Student: The target is a MalK-like OB fold domain-containing protein from Clostridia. Its site mixes greasy side chains, loop backbone and charged groups, so a binder has to cover nonpolar surface without stranding polar atoms away from water.

The target sequence is MAGFIGSPQMNFFDGELEKKDGKYQLKVGEATVVLGGKAQELLAGKGVGERKVTVGIRPEHIAFAAAPGTDTVSSKVDVSEMMGSEVYLHVNAVGRDVVLRIPTTDLPAEHRAGIPYGTEINFAFRPELIHLFDPETEKNLMY

The starting minibinder, 86 residues long, is SEEEELRELERQVAEMRKELYRMYRRFRRKYPYYDFYDAFYPEDSEAVREIFRFYRYFQKYRRLRRQAARMRRELRRRRRLRRRRQ

Structure prediction before any mutation:
Amino acid sequence: MAGFIGSPQMNFFDGELEKKDGKYQLKVGEATVVLGGKAQELLAGKGVGERKVTVGIRPEHIAFAAAPGTDTVSSKVDVSEMMGSEVYLHVNAVGRDVVLRIPTTDLPAEHRAGIPYGTEINFAFRPELIHLFDPETEKNLMY
Amino acid sequence: SEEEELRELERQVAEMRKELYRMYRRFRRKYPYYDFYDAFYPEDSEAVREIFRFYRYFQKYRRLRRQAARMRRELRRRRRLRRRRQ
């Protein structure tokens, strides 16, 4: 029960699934993410077209990004929880509360003792670890 | 009053936290072979819907908790201003 304290085990985002140059890609906020090879195969095998999706990703599968890029989302830190080798970051991004679980060593040195409220950070999705759901039925679109 | 509103909000937040624990325990009992911390269960849309329900409730809890924190800070600021005018 102590492991529940304040942390959901999945983040969900509204997203748009697109096809470009023969590959599936995902739009979430300002980020464009080319999906991993397994997702490409599964979606193509099911004949999934371009559509609105709900995007799910675990806090530990979101990566800290040192600078903005085409595949990053900007966010503002609400709370940082220092857990030794890991940091739980509660951020506001794309209009919702998001939790990141990041190795402490992935942070810039000035942030390894904690990240102040309101600090702006960027994060990216690990493309191989994204889950896609139907926004209406909540059914998994890949499996 | 603002103080009464804050106390009611704080009570609501505390109750929502208890409900989140109850939802977690119910999920574990209903789906003993599923990892609640992993929403990758492709064939059981009911378990996935319960995870979405938990997530939506958690998001509301976070919003209200932040609201209570903002109201608490504002009341402290107003009390400081009143003391300085006296």

Tutor: All the structures and binding effects here come from computation, with no measurement behind them. Each mutant is built on the best design so far and compared with it, and mutations always refer to the binder.

Student: Take Y21A+F40L+V48A. The binder's Tyr21, Phe40 and Val48 rest against target Phe4, His131 and Phe133, respectively. What happens?

Tutor: The combination is predicted to be damaging, and no reliable binding arrangement emerges. Shrinking side chains on all three helices may remove too much nonpolar contact, though no single mutation can be blamed.

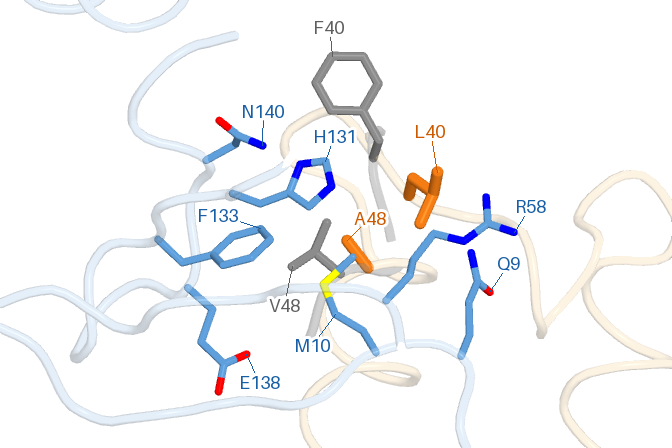
F40L and V48A near target His131 and Phe133, with old side chains gray, new ones orange and target residues blue. In every panel, a dashed line is a polar contact in that particular model; the text follows the consensus of the predictions, so the two can differ.

Student: What about P42S+F58G+R62A? Binder Pro42 grazes target Asn140, Phe58 covers target Gly6 and Pro8, and Arg62 bonds with target Asp78, Asp97 and His90.

Tutor: This is predicted to be advantageous and is carried forward. Ser42 still grazes, Gly58 loses contact and Ala62 lies against target Asp97. Binder Tyr24 and Tyr37 now reach target Pro8, while Phe36 reaches target Met10. Removing bulk from helix 3 may let these other rings settle in.

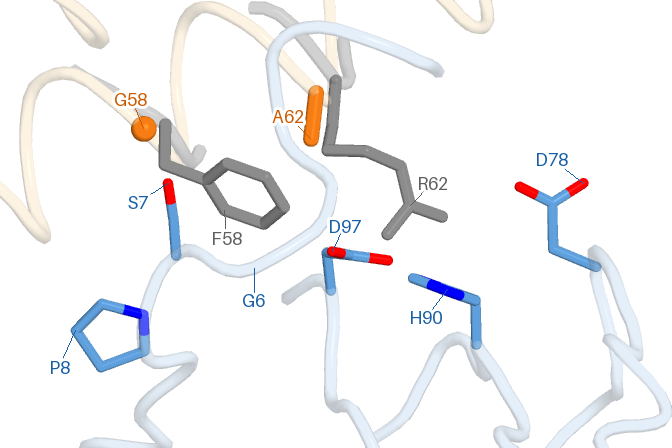
R62A and F58G with target Gly6, Pro8, Asp78, His90 and Asp97.

Student: And I51V+F52Y+R65S? Binder Ile51 touches target Met10 and Phe12, Phe52 sits among target Phe12, Thr54, Phe133 and Glu138, and Arg65 has no lasting partner.

Tutor: They are predicted to be severely damaging, leaving the binder's placement uncertain. Trimming Ile51 while adding a hydroxyl at 52 could disturb the fit against the target's aromatic patch.

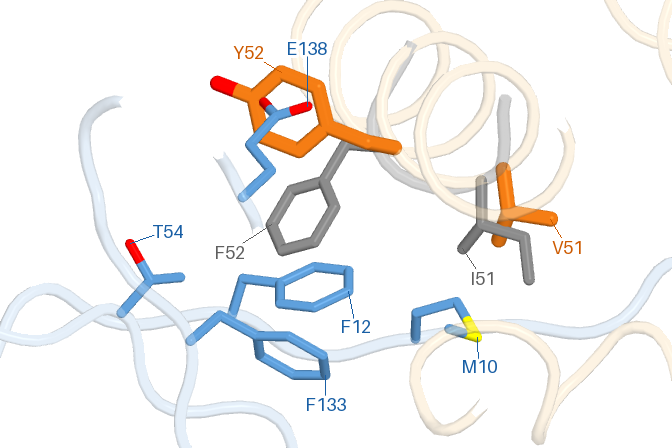
F52Y and I51V, overlaid on the earlier pose, beside target Met10, Phe12 and Phe133.

Student: How does R17I+E43Q+D44S+A62V fare? Binder Arg17 brushes target Met1, Glu43 meets target Tyr143, Ala62 meets target Asp97, and Asp44 makes no consistent contact.

Tutor: It is predicted to be damaging. Without a dependable model of the complex, the contacts cannot tell us why.

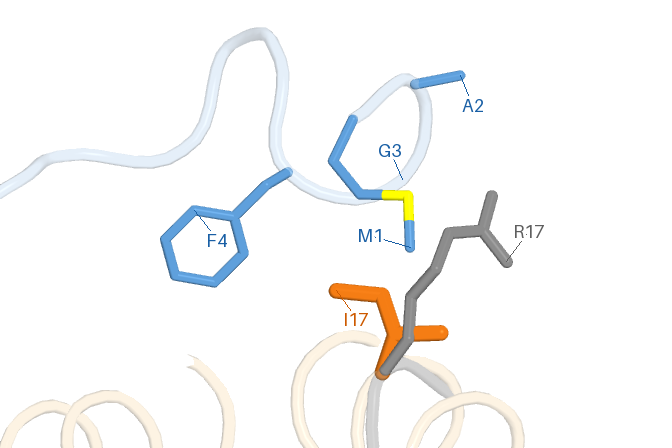
R17I, overlaid on the earlier pose, near target Met1 through Phe4.

Student: Consider K30R+F40L+F54Y. Binder Lys30 is off the interface, and Phe54 skims target Phe4 and Pro8. Phe40 contacts target Met10, Phe12, Arg58, His131 and Phe133, and its backbone bonds to target Asn140.

Tutor: Predicted to be advantageous, this becomes the best design so far. Arg30 stays clear. Leu40 retains target Met10, His131, Phe133 and Asn140, adding a backbone hydrogen bond to His131. Tyr54 rests on target Pro8 and hydrogen bonds to its backbone. These bonds may outweigh binder Phe36 and Ile51 leaving target Met10. F40L also appeared in a losing mutant, so its company matters.

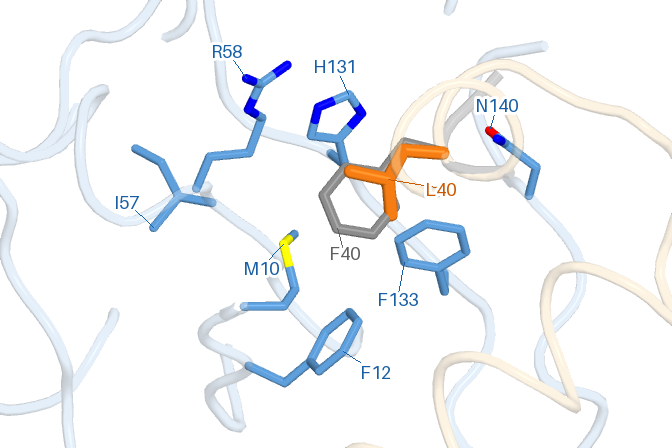
F40L among target Met10, His131, Phe133 and Asn140.

Student: What of Y21H+Y37I+S42D? Binder Tyr21 lightly touches target Gly6 and Ser7, as Ser42 does target Asn140 and Tyr143. Tyr37 lies across target Pro8, Gln9, Met10 and Arg58, bonding to the Gln9 backbone.

Tutor: The set is predicted to be very damaging, with no trustworthy docking. Isoleucine offers neither tyrosine's broad face nor its hydroxyl, which is a plausible cause, although the other mutations may contribute.

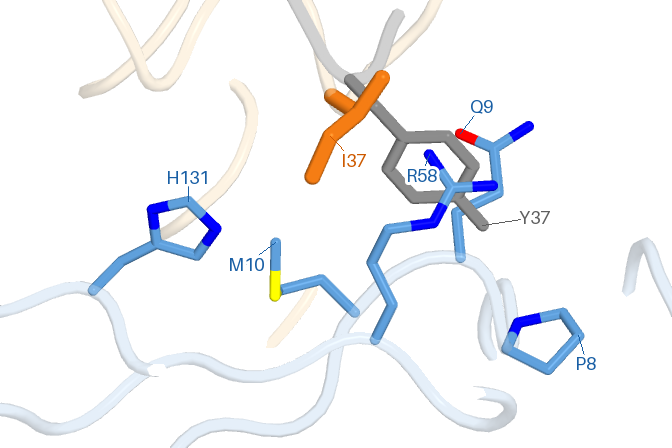
Y37I beside target Pro8, Gln9, Met10 and Arg58.

Student: R17S+Y21F+Y37R replaces those same tyrosines, along with binder Arg17, which now bonds to the backbone of target Gly3. What follows?

Tutor: This too is predicted to be severely damaging. Ser17 disengages and Phe21 only brushes target Ile5. Arg37 keeps the bond to target Gln9 and pairs with target Glu60, but sits close to the target's positive Arg58. Repulsion may contribute, as may binder Tyr54 losing its hydrogen bond.

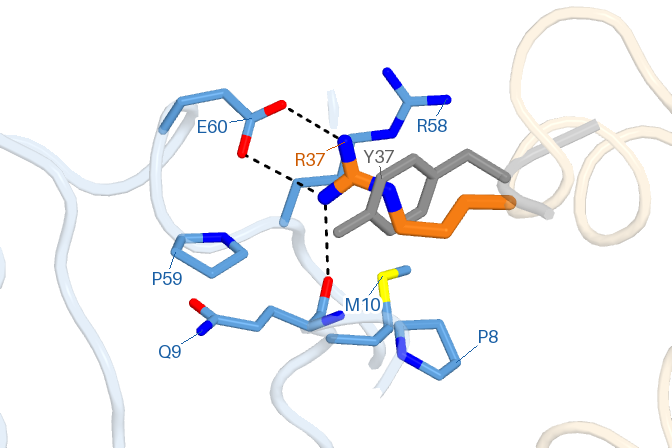
Y37R with target Gln9, Arg58 and Glu60.

Student: And Y21R+R66K? Binder Tyr21 still skims target Gly6 and Ser7, while Arg66 forms salt bridges with target Asp78 and Asp97.

Tutor: The pair is predicted to be advantageous and is kept. Arg21 bonds to the backbone of target Ile5, and Lys66 touches target Asp78 and bonds to target Asn92. Binder Arg65 takes over both salt bridges, and Tyr61 bonds to the backbone of target Ala2. The benefit may come from this reorganized polar network.

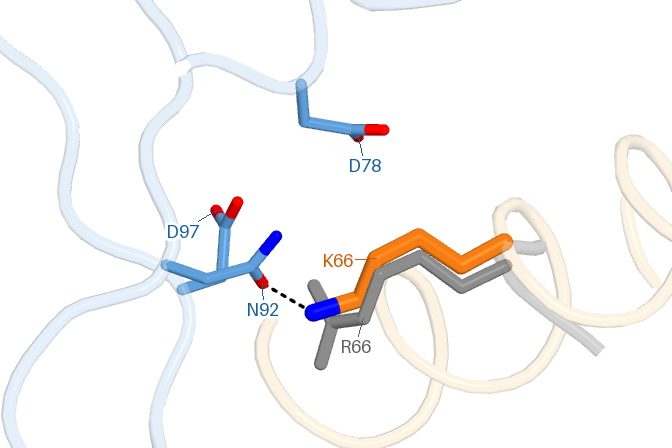
R66K near target Asp78, Asn92 and Asp97.

Student: What does A69I+R73I do? Binder Ala69 has no regular partner, and Arg73 hydrogen bonds to target Tyr117.

Tutor: It is predicted to be damaging. Neither isoleucine engages the target, and binder Tyr55 loses its bond to the backbone of target Phe12. A new salt bridge from Lys66 to target Asp78 apparently fails to compensate.

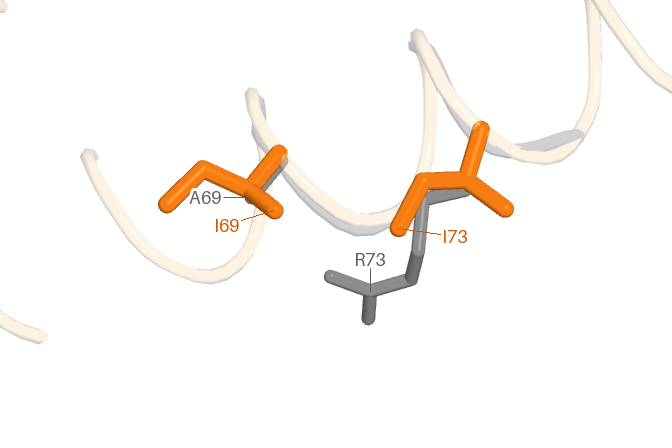
A69I and R73I, with the old binder overlaid on the new pose and no target residue near enough to draw.

Student: How about R49K+F52R+Y55M? Binder Arg49 leans on target Glu138, Phe52 occupies the aromatic patch, and Tyr55 runs along target Met10, Asn11 and Phe12.

Tutor: That is predicted to be highly damaging, and the complex is unresolved. Losing both rings while placing a charge against the target's phenylalanines probably undermines the nonpolar core.

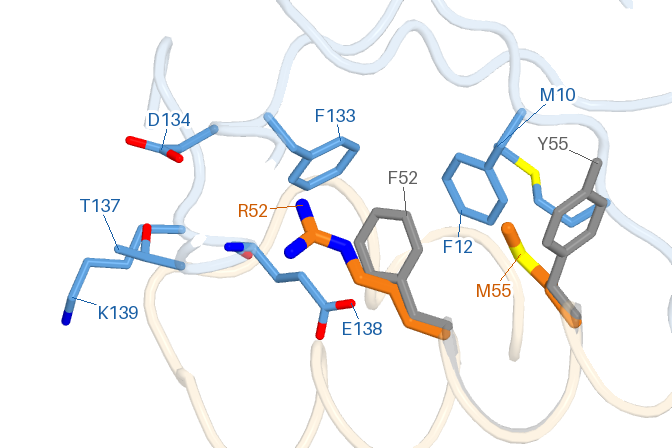
Y55M and F52R, overlaid on the earlier pose, near target Met10, Phe12, Phe133 and Glu138.

Student: Then Y55F+Y61T+R65A? Binder Tyr55 and Tyr61 bond to the target backbone at Phe12 and Ala2, and Arg65 pairs with target Asp78 and Asp97.

Tutor: Together they are predicted to be severely damaging. The binder shifts, and Phe55 contacts target Pro8, Gln9, Met10 and Phe12, but Thr61 and Ala65 hold nothing. Losing those polar anchors may be the cost.

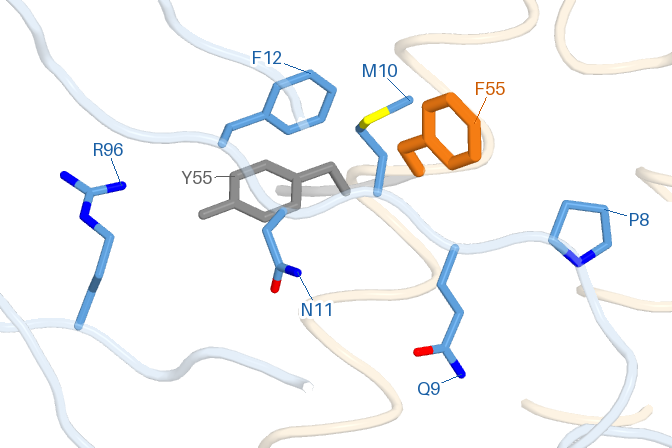
Y55F alongside target Pro8 through Phe12.

Student: What about A39V+Y55F+A69I+R76A? Of these binder residues, only Tyr55 has steady contacts, along target Met10 to Phe12.

Tutor: This mutant is predicted to be advantageous and becomes the best design so far. The binder shifts again, giving Phe55 the same new neighbors. Ile69 now meets target Val79 and Glu81, while Val39 and Ala76 stay clear. Binder Arg65 reaches target Phe4 and Glu81, and Lys66 pairs with target Asp78. Both Y55F and A69I occurred in losing mutants, so their value may depend on keeping nearby side chains such as binder Arg65 and Arg73.

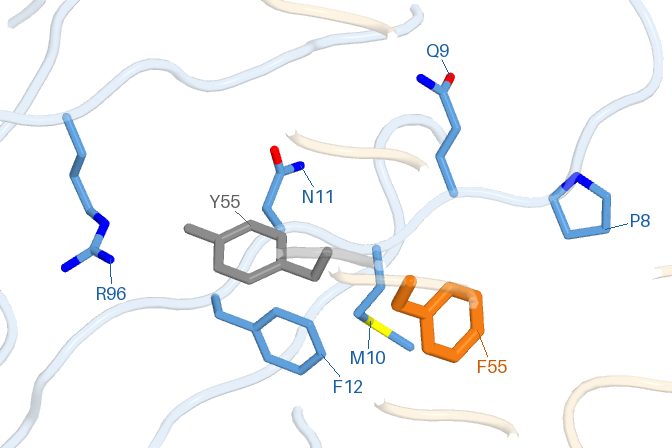
Y55F with target Pro8, Gln9, Met10 and Phe12.

Student: And F52L+Y57V+L81A? Binder Phe52 touches target Phe12, Phe133 and Glu138, while Tyr57 and Leu81 lack stable contacts.

Tutor: These are predicted to be tolerated, with about no change, and are not adopted. Leu52 keeps the same partners, suggesting that an aliphatic side chain can serve here. Binder Val48 regains target Phe133, while Tyr54 loses its hydrogen bond.

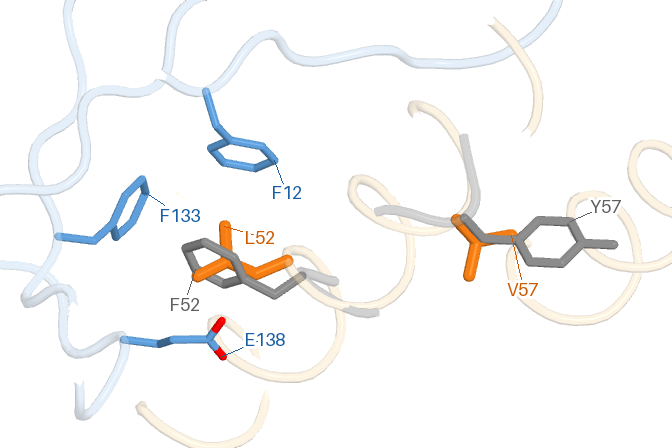
F52L and Y57V with target Phe12, Phe133 and Glu138.

Student: What if it is F52L+Y61E, which also replaces the binder ring resting on target Phe4?

Tutor: Again the pair is predicted to be tolerated, without displacing the best design so far. Leu52 behaves as before, and Glu61 merely grazes target Gln9. The ring at 61 seems dispensable in this arrangement.

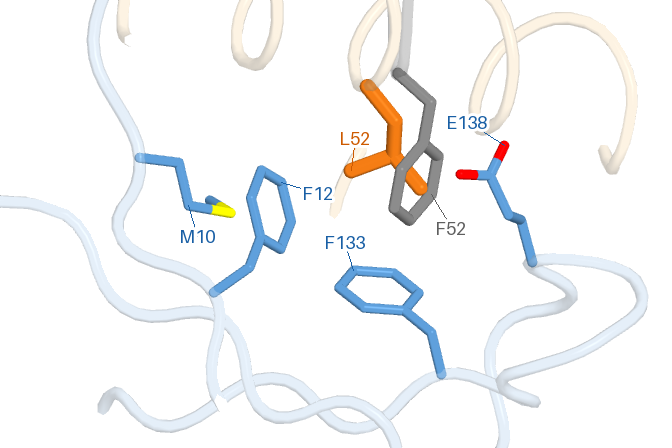
F52L beside target Met10, Phe12, Phe133 and Glu138.

Student: Consider L40F+F52Y+R70I. Binder Leu40 contacts target His131 and Phe133, Phe52 remains on the aromatic patch, and Arg70 pairs with target Asp78.

Tutor: The result is predicted to be very damaging. Both new rings retain the old partners, and Ile70 trades the salt bridge for contact with target Val79. Binder Arg56 loses target Glu138 and approaches the like-charged target Arg96. Poorer electrostatics may explain this, or the cost of burying a hydroxyl, since both mutants containing F52Y fare badly.

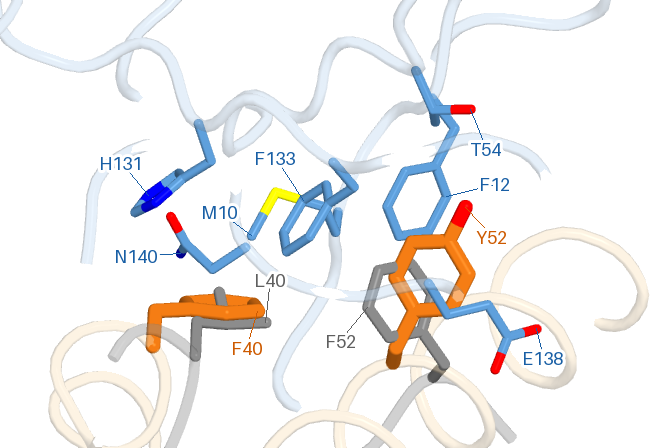
L40F and F52Y among target Met10, Phe12, His131, Phe133 and Glu138.

Student: How does Y37E+F55M+Y61N+A62S do? Binder Tyr37 and Phe55 both cover target Pro8 and Met10, Tyr61 meets target Phe4, and Ala62 skims target Gln9, His90 and Val99.

Tutor: It is predicted to be severely damaging, and no convincing binding mode remains. Stripping three rings at once probably removes too much complementary surface.

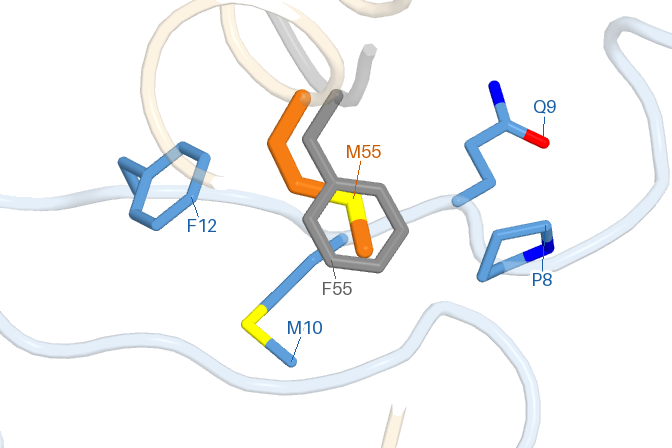
F55M near target Pro8, Gln9, Met10 and Phe12.

Student: And F36L+F55Y+K66H? Binder Phe36 and Phe55 share target Pro8, while Lys66 lies by target Val79 and His90 and pairs with target Asp78 and Asp97.

Tutor: This set is predicted to be highly damaging. Leu36 only brushes target Gln9, and Tyr55 does not recover its former backbone bond. Both leave target Pro8, as do binder Tyr24 and Tyr54. His66, probably neutral, hydrogen bonds to target Asp78 but forms no salt bridges. Uncovering the proline and losing the charge could both matter.

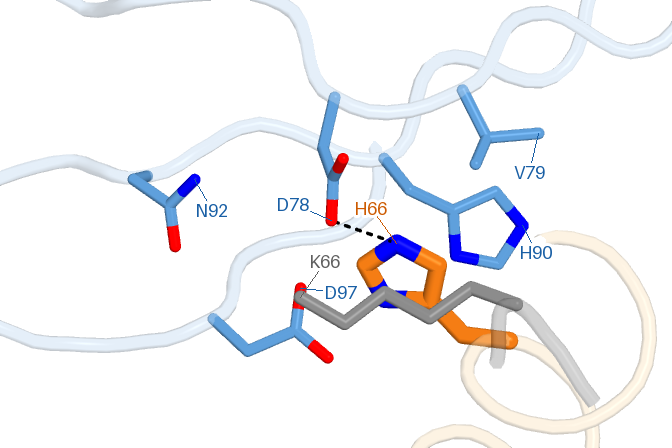
K66H with target Asp78, Val79, His90 and Asp97.

Student: What about L40Y+Y54R+R70I? Binder Leu40 holds target His131, Phe133 and Asn140, Tyr54 bonds to target Pro8, and Arg70 pairs with target Asp78.

Tutor: It is predicted to be damaging. Tyr40 touches target Met10 and His131 but loses Phe133 and Asn140. Arg54 just skims target Phe4 and Gln9, and Ile70 meets target Val79. The lost hydrogen bonds and salt bridge are likely contributors.

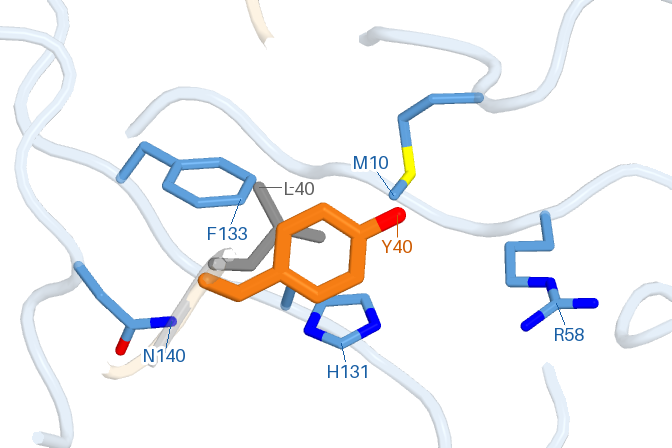
L40Y near target Met10, His131, Phe133 and Asn140.

Student: Which design comes out best overall?

Tutor: The one carrying Y21R+K30R+A39V+F40L+P42S+F54Y+Y55F+F58G+R62A+R66K+A69I+R76A. Together these are predicted to be strongly advantageous over the start, with a confidently modelled interface.

Its sequence is SEEEELRELERQVAEMRKELRRMYRRFRRRYPYYDFYDVLYSEDSEAVREIFRYFRYGQKYARLRKQAIRMRRELARRRRLRRRRQ

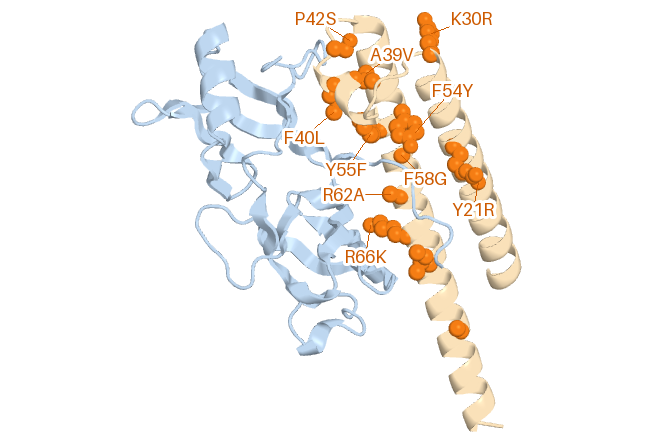
The whole final complex, with the target pale blue, the binder pale orange and side chains that differ from the start as orange spheres.

Student: So what does this target want from a binder?

Tutor: The predictions favor aromatic cover around target Pro8, supplied by binder Tyr24, Phe36, Tyr37, Tyr54 and Phe55, with the tyrosines at 37 and 54 also bonding to the loop backbone. They favor nonpolar side chains over target Phe12, His131 and Phe133: leucine at binder position 40, and phenylalanine or leucine at 52. Small residues at 58 and 62 appear to leave room for this fit.

Around that core, they favor positive binder residues facing target acids: Arg56 with Glu138, Arg65 with Glu81, Lys66 with Asp78 and Asp97, and Arg70 with Asp78. They disfavor stripping the central rings, putting a hydroxyl or charge at 52, and bringing positive groups near target Arg58 or Arg96. Because the mutations come in groups, each of these preferences remains an inference.